The target is the excisionase from Aeromonas.

Target sequence: MPDAIPLSTYLSTIEITDRDTINKRIQRGIWQLGVHIVNVDGVKERWVNIAEVTKWAMKNSSHAA

Starting minibinder sequence: SPELFEDLVRALRRVIARIRRAQAGPVSADEIEKQAEDLQGNLDLFILRNKATRPQLTPEQRREFREVAREARRLLRELRRKAAS

A model of the two together, with the target as the first chain:
């Protein structure tokens, strides 16, 4: 799995989450710009940092207590 | 890899179980929305990783993926419905 993929690729791959949902995650502080979503110099499109999203998801599962 | 798949299944199942336990008692609308976001984020990752590794999964792992994903989708629809009411 690559470390990061374009946001459009992420959305088309999972299909159940749209761009508005991602924007809301950022607005609510669930995901952070510069961490889970990154800008690449010279590229307009934002990218999803798969490593950070994976860490976030695994952290959520460990809070079962 | 197969080890990562099993870790992802366990992670998604833990989130589902945590939400199911919380939903046995009173839960605020704000909490329901947070539960739905947590579940959706974990399900998104689970789907993404499965598409990347599907050729390497055993038939048993593919059945397990379908079962867990179906359960997660049912719960997500339930949470979204409650949040809308």
């Amino acid at each position: 799995m690559p470390d990061a993929i374009p946001l459009s690729t992420y959305l088309s791959t999972i299909e159940i989450t749209d761009r508005d949902t991602i924007n809301k995650r950022i607005q609510r502080g669930i995901w952070q710009l510069g961490v889970h979503i990154v800008n690449v110099d010279g590229v307009k499109e934002r990218w999803v940092n798969i490593a950070e999203v994976t860490k976030w998801a695994m952290k959520n599962s460990s809070h079962a207590a | 890899s197969p080890e990562l798949f099993e870790d992802l299944v366990r992670a998604l199942r833990r989130v589902i179980a945590r939400i199911r336990r919380a939903q046995a008692g009173p839960v605020s609308a704000d909490e329901i929305e947070k539960q739905a976001e947590d579940l959706q984020g974990n399900l998104d990752l689970f789907i993404l990783r499965n598409k990347a590794t599907r050729p390497q999964l055993t038939p048993e792992q593919r059945r397990e993926f379908r079962e867990v994903a179906r359960e997660a989708r049912r719960l997500l629809r339930e949470l979204r419905r409650k949040a809308a009411s």

All structures and changes in binding described here were predicted by computation, and none was measured.

## Round 1: D44T

Asp44, on the binder's second helix, packed against target Ile14 and Ile16, hydrogen-bonded to Thr17 and formed a salt bridge with Arg25. With D44T, the design was expected to be a weaker binder, so the starting sequence remained the current lead. The variant could not be placed reliably on the target, but an uncharged threonine would presumably forfeit the salt bridge.

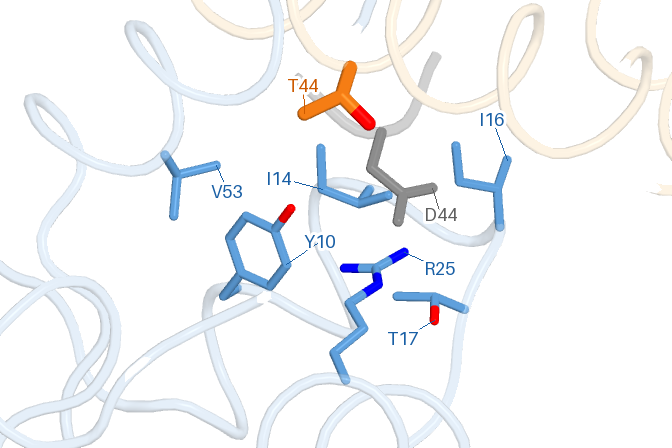
D44T, with the old side chain in gray, the new one in orange, and target residues including Ile14, Thr17 and Arg25 in blue. Only one of the repeated predictions is pictured each time, with dashes for its possible hydrogen bonds; the text goes by what most predictions agree on, which may be fewer bonds.

## Round 2: L48Y

L48Y replaced a second-helix leucine that rested against target Met1, Tyr10 and Thr13. This variant was expected to be a much stronger binder and became the current lead. Tyr48 kept Tyr10 and Thr13 and exchanged Met1 for Ile5 and Ile50, suggesting that its ring filled a largely hydrophobic patch more completely. Among other shifts, binder Asp7 gained packing against target Met58, and binder Leu45 against target Val53.

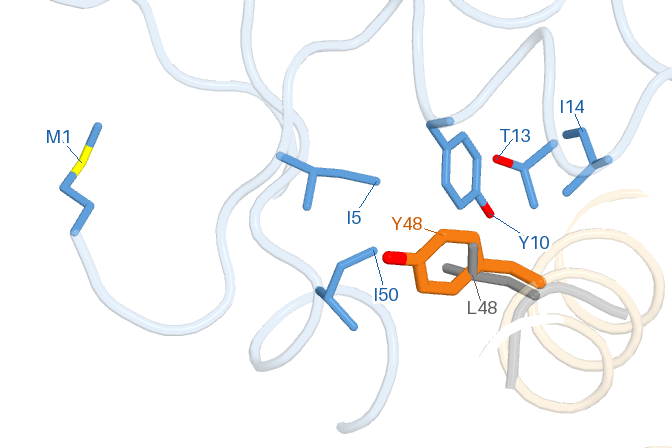
L48Y among target Met1, Ile5, Tyr10, Thr13 and Ile50.

## Round 3: D44I and L45N

Two neighbors changed together. Binder Asp44 had contacted target Ile14, Thr17 and Arg25, while binder Leu45 lay against target Val53 and Thr54. A much weaker binder was expected, and the pair was dropped. No dependable bound structure emerged. Losing a charge at 44 and a hydrophobic side chain at 45 could each have contributed.

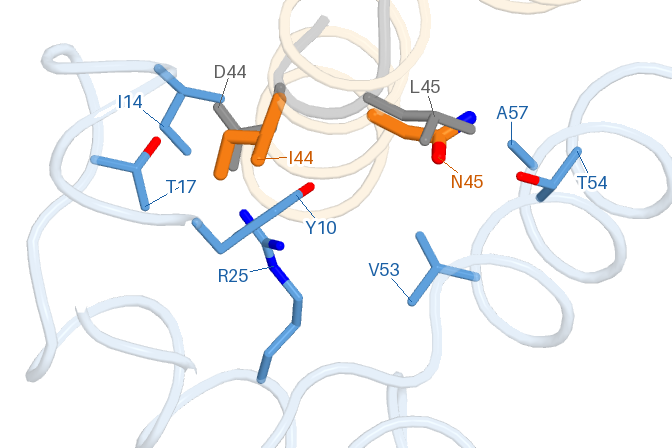
D44I and L45N laid onto the earlier design's pose, near target Thr17, Arg25, Val53 and Thr54.

## Round 4: A11L and D44L

Leucine replaced both first-helix Ala11, which only grazed target Ala57, Met58 and Ser61, and binder Asp44, the partner of target Thr17 and Arg25. The result was expected to be a far weaker binder than the current lead. Its placement was too uncertain to assign contacts. Loss of the aspartate was again a plausible cause, although its effect could not be separated from that of A11L.

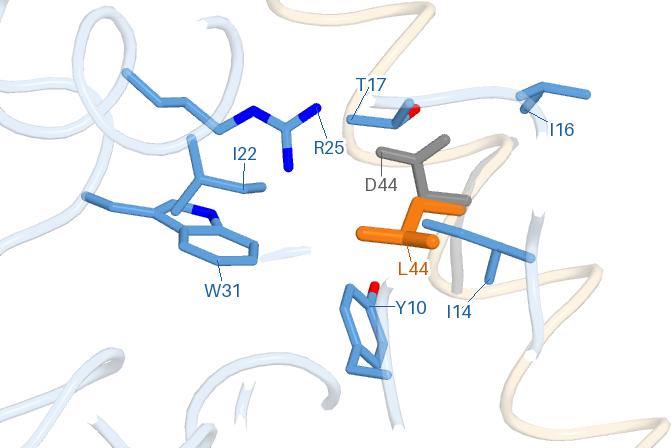
D44L laid onto the earlier design's pose, near target Ile14, Ile16, Thr17 and Arg25.

## Round 5: L4A and V15M

On the first helix, Leu4 lightly touched target Met58, and Val15 brushed target Asn60 and Ser61. Substituting both gave what was expected to be a weaker binder, and neither change was kept. Met15 packed against Asn60 and Ser61, but Ala4 made no lasting contact, and binder Leu8 lost its packing on Met58. The loss around Met58 may have outweighed the gain farther along the helix.

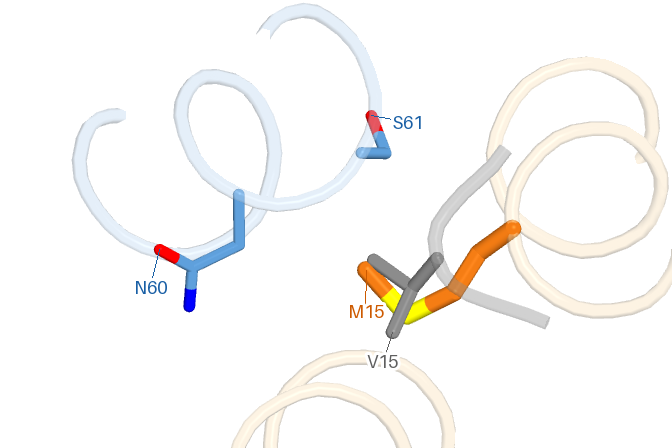
V15M beside target Asn60 and Ser61.

## Round 6: Y48A

Y48A removed the binder ring that lay against target Ile5, Tyr10, Thr13 and Ile50. The alanine variant was expected to be a weaker binder, so tyrosine stayed. Ala48 made only glancing contact with target Met1, Tyr10, Thr13 and Ile14. A methyl group was probably too small to cover this surface.

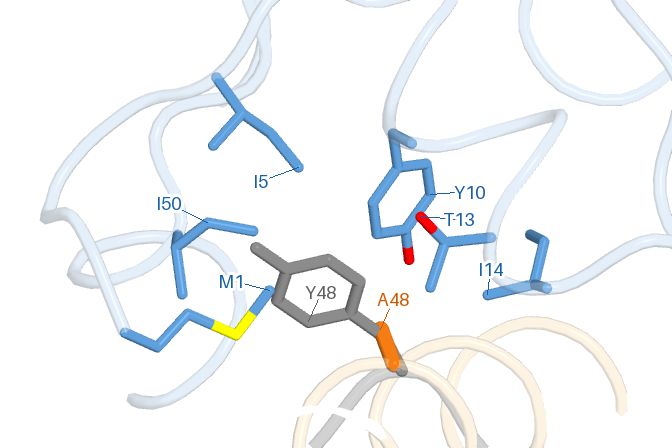
Y48A among target Ile5, Tyr10, Thr13 and Ile50.

## Round 7: L8F and V15E

These substitutions altered first-helix Leu8, which packed against target Met58, and Val15, which skimmed target Asn60 and Ser61. Together they were expected to make a weaker binder and were set aside. Phe8 reached target Thr54 as well as Met58, but binder Asp7 lost its Met58 contact, and Glu15 scarcely met Asn60. Either the ring's bulk or the new charge might have been responsible.

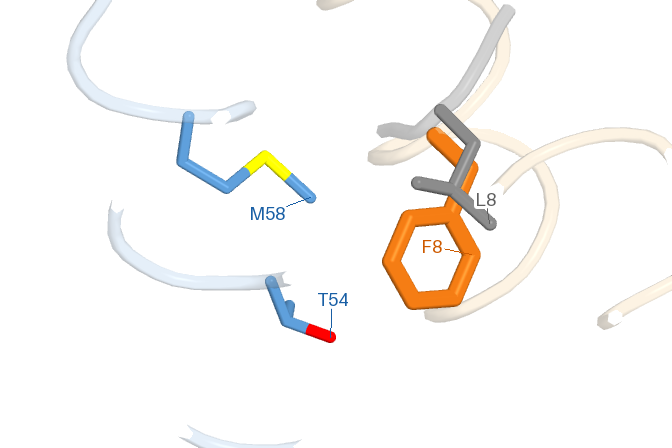
L8F beside target Thr54 and Met58.

## Round 8: Q40E

Gln40, on the second helix, hydrogen-bonded to target Thr17. Q40E left the expected binding about the same, and the current lead stood. Glu40 kept that bond, while binder Asp44 shifted its packing from target Thr17 to Ile16 and the backbone of binder Leu45 gained a hydrogen bond to target Tyr10. Glutamine and glutamate can both accept a bond from a hydroxyl, which may explain the tolerance.

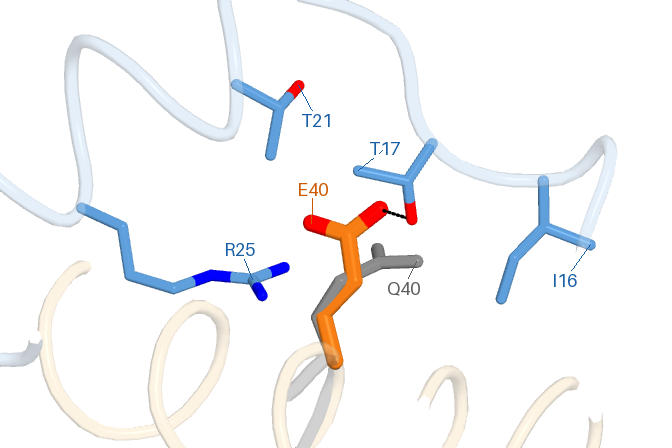
Q40E near target Ile16, Thr17, Thr21 and Arg25.

## Round 9: K51E

Binder Lys51 packed against target Thr13, hydrogen-bonded to its backbone and formed a salt bridge with Glu15. K51E reversed this second-helix charge. The design was expected to be a weaker binder, and lysine was retained. Glu51 preserved only the packing, although binder Asn42 gained a hydrogen bond to target Asn60. The likely problem was that a carboxylate cannot donate a bond to a backbone carbonyl and would repel Glu15.

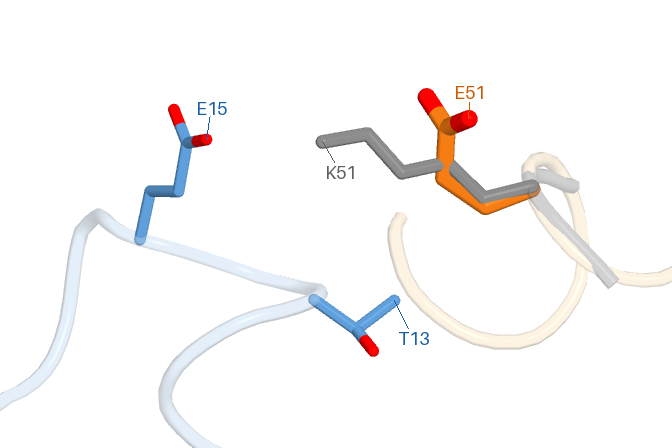
K51E beside target Thr13 and Glu15.

## Round 10: G41A

G41A added a methyl group where the second helix made faint contact with target Arg25 and Trp56. The variant was expected to be about as strong a binder as the current lead and was not adopted. Ala41 packed against both residues, but binder Asn42 lost its packing on target Ala57, so the gain and loss may have offset each other.

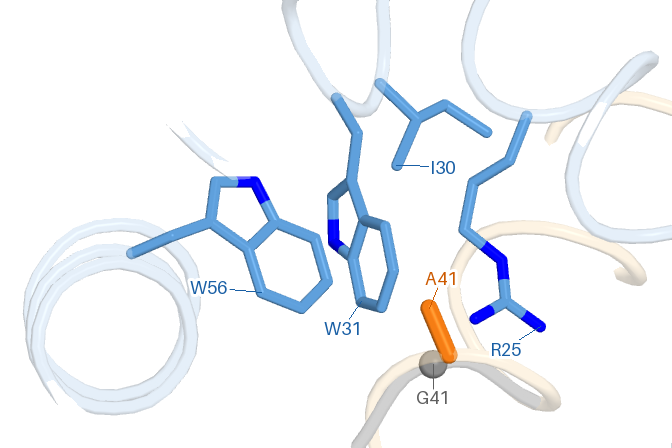
G41A near target Arg25, Ile30, Trp31 and Trp56.

## Round 11: N42H

Histidine replaced second-helix Asn42, which sat against target Ala57. A stronger binder was expected, and N42H joined L48Y in the current lead. His42 packed against target Trp56, Ala57 and Ser61 and hydrogen-bonded to Asn60. Its ring probably suited this mixed surface by offering both a flat face and polar nitrogens. Binder Arg18 also gained a hydrogen bond to the backbone of target His63, and binder Asp38 one to Asn60.

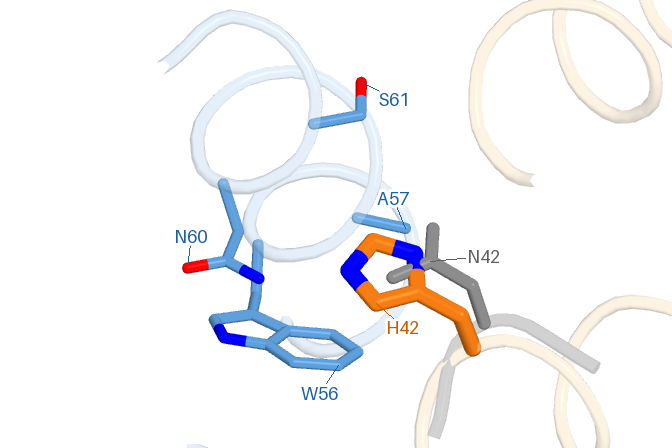
N42H among target Trp56, Ala57, Asn60 and Ser61.

## Round 12: Y48A

Y48A was tried with His42 now in place, again removing the ring that contacted target Ile5, Tyr10, Thr13 and Ile50. As before, the variant was expected to be a weaker binder and was discarded. Ala48 hardly reached the patch, and binder Asp30 lost a salt bridge to target Arg28. The repeated result suggested that position 48 needed bulk with either residue at 42.

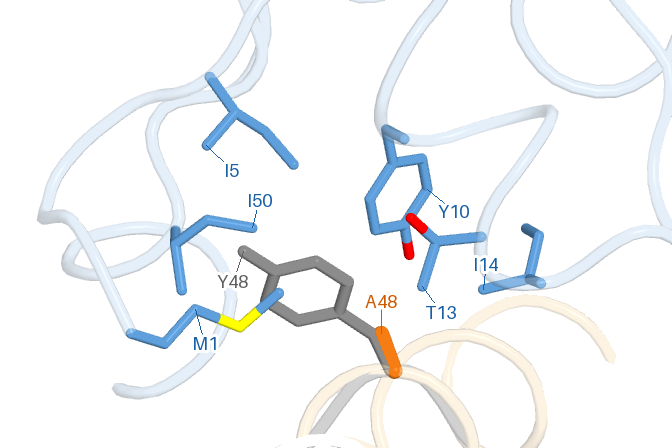
Y48A near target Ile5, Tyr10, Thr13, Ile14 and Ile50.

## Round 13: D44W

In the current lead, Asp44 packed against target Tyr10 and Ile14 and paired with Arg25. D44W was expected to yield a much weaker binder and was not kept. Yet Trp44 packed against target Ile5, Tyr10, Thr13, Ile14 and Ile50 and hydrogen-bonded to the Tyr10 backbone. Position 44 lost its salt bridge, although binder Glu37 and Gln40 engaged Arg25 instead. Binder Tyr48 lost its packing on Tyr10, and binder Arg18 and Lys51 each lost a bond to the target backbone. Besides removing the charge, tryptophan seemed to compete for the patch that Tyr48 already occupied.

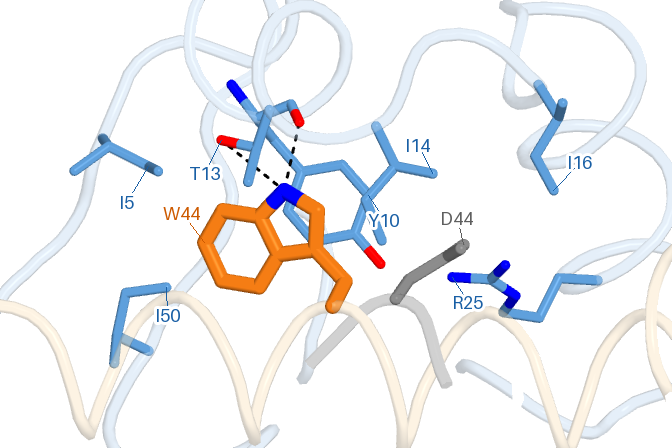
D44W among target Ile5, Tyr10, Thr13, Ile14, Arg25 and Ile50.

## Round 14: D30S

Asp30, early in the second helix, formed a salt bridge with target Arg28. With D30S, the design was expected to be neither a stronger nor a weaker binder, and the current lead was unchanged. Ser30 had no persistent target contact. The bridge apparently contributed little, as is common for ion pairs exposed to water.

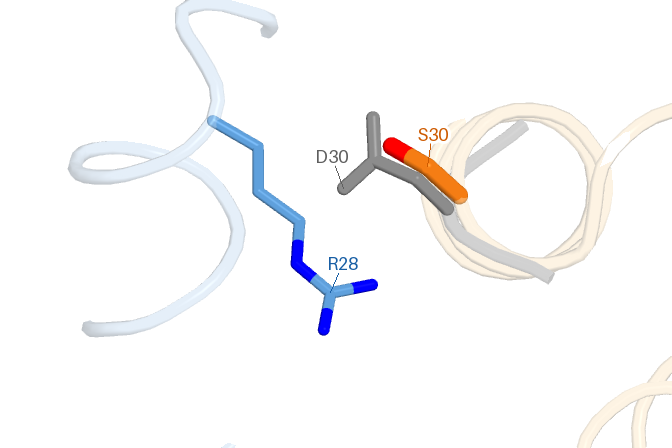
D30S beside target Arg28.

## Round 15: D44L

D44L, this time alone, replaced the binder aspartate that touched target Tyr10 and Ile14 and bridged to Arg25. The variant was expected to be a far weaker binder, so Asp44 stayed. No reliable binding arrangement was found. Every replacement tried here had lacked the negative charge and fared worse, which pointed to a need for a compact carboxylate beside Arg25.

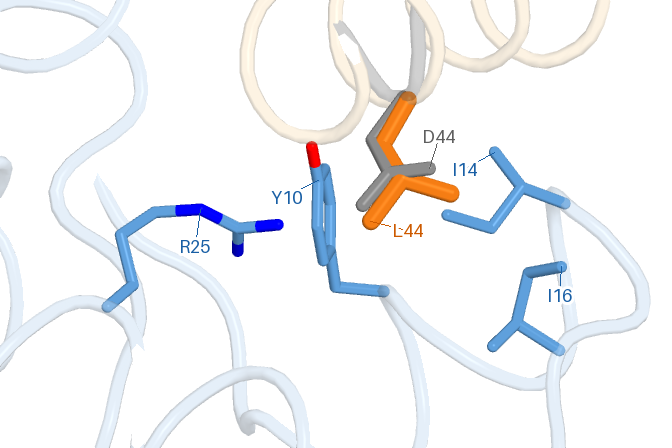
D44L laid onto the earlier design's pose, near target Tyr10, Ile14, Ile16 and Arg25.

## Round 16: D7E and F46L

D7E lengthened a first-helix side chain that packed against target Met58, while F46L changed a second-helix residue with no consistent target contact. The pair was expected to make a stronger binder and entered the current lead. Glu7 still met Met58, and Leu46 likewise made no stable contact. Binder Arg14 gained a hydrogen bond to target Ser61, and binder Glu37 a salt bridge to target Arg25, while binder Asp44 and Leu45 lost packing on target Tyr10 and Thr54, respectively. These shifts did not clearly explain the result, and neither substitution could be credited alone.

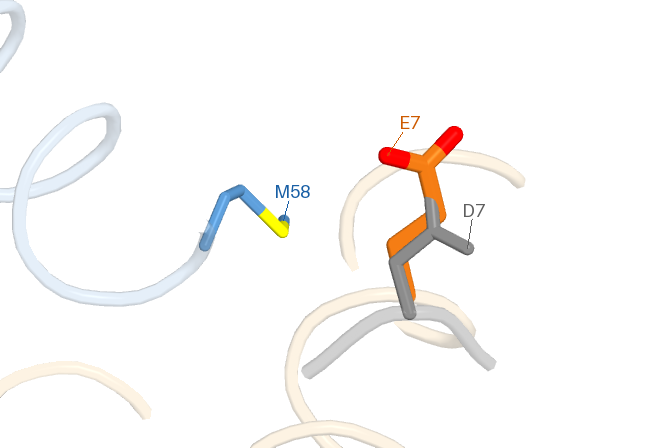
D7E beside target Met58.

## What the predictions favored

The best design overall carried D7E, N42H, F46L and L48Y, and it was expected to be a much stronger binder than the start, with a confidently modelled interface.

Final sequence: SPELFEELVRALRRVIARIRRAQAGPVSADEIEKQAEDLQGHLDLLIYRNKATRPQLTPEQRREFREVAREARRLLRELRRKAAS

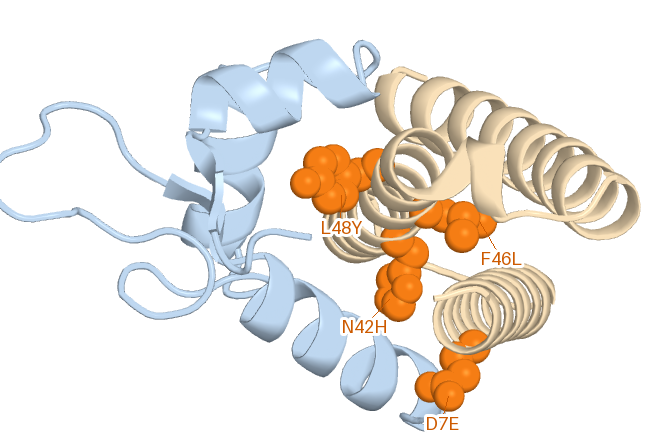
The final complex, with the target in pale blue, the binder in pale orange and side chains that differ from the start as orange spheres.

The binder's second helix carried most of the interface. There the predictions favored tyrosine at 48 against target Ile5, Tyr10, Thr13 and Ile50, and aspartate at 44 beside target Arg25 and Thr17. They also favored a polar ring, histidine, at 42 against target Trp56 and Asn60, and a positive lysine at 51 facing target Glu15. On the first helix, the best design kept leucines at 4 and 8 against target Thr54 and Met58 and arginines at 14 and 18 for hydrogen bonds near the target's C-terminal end. Glu7 was supported only in combination with Leu46.

Binder positions 30, 40 and 41 tolerated the modest substitutions tried. The predictions argued against uncharged replacements at 44, even one with extensive packing, against shrinking 48 to alanine, and against a negative charge at 51.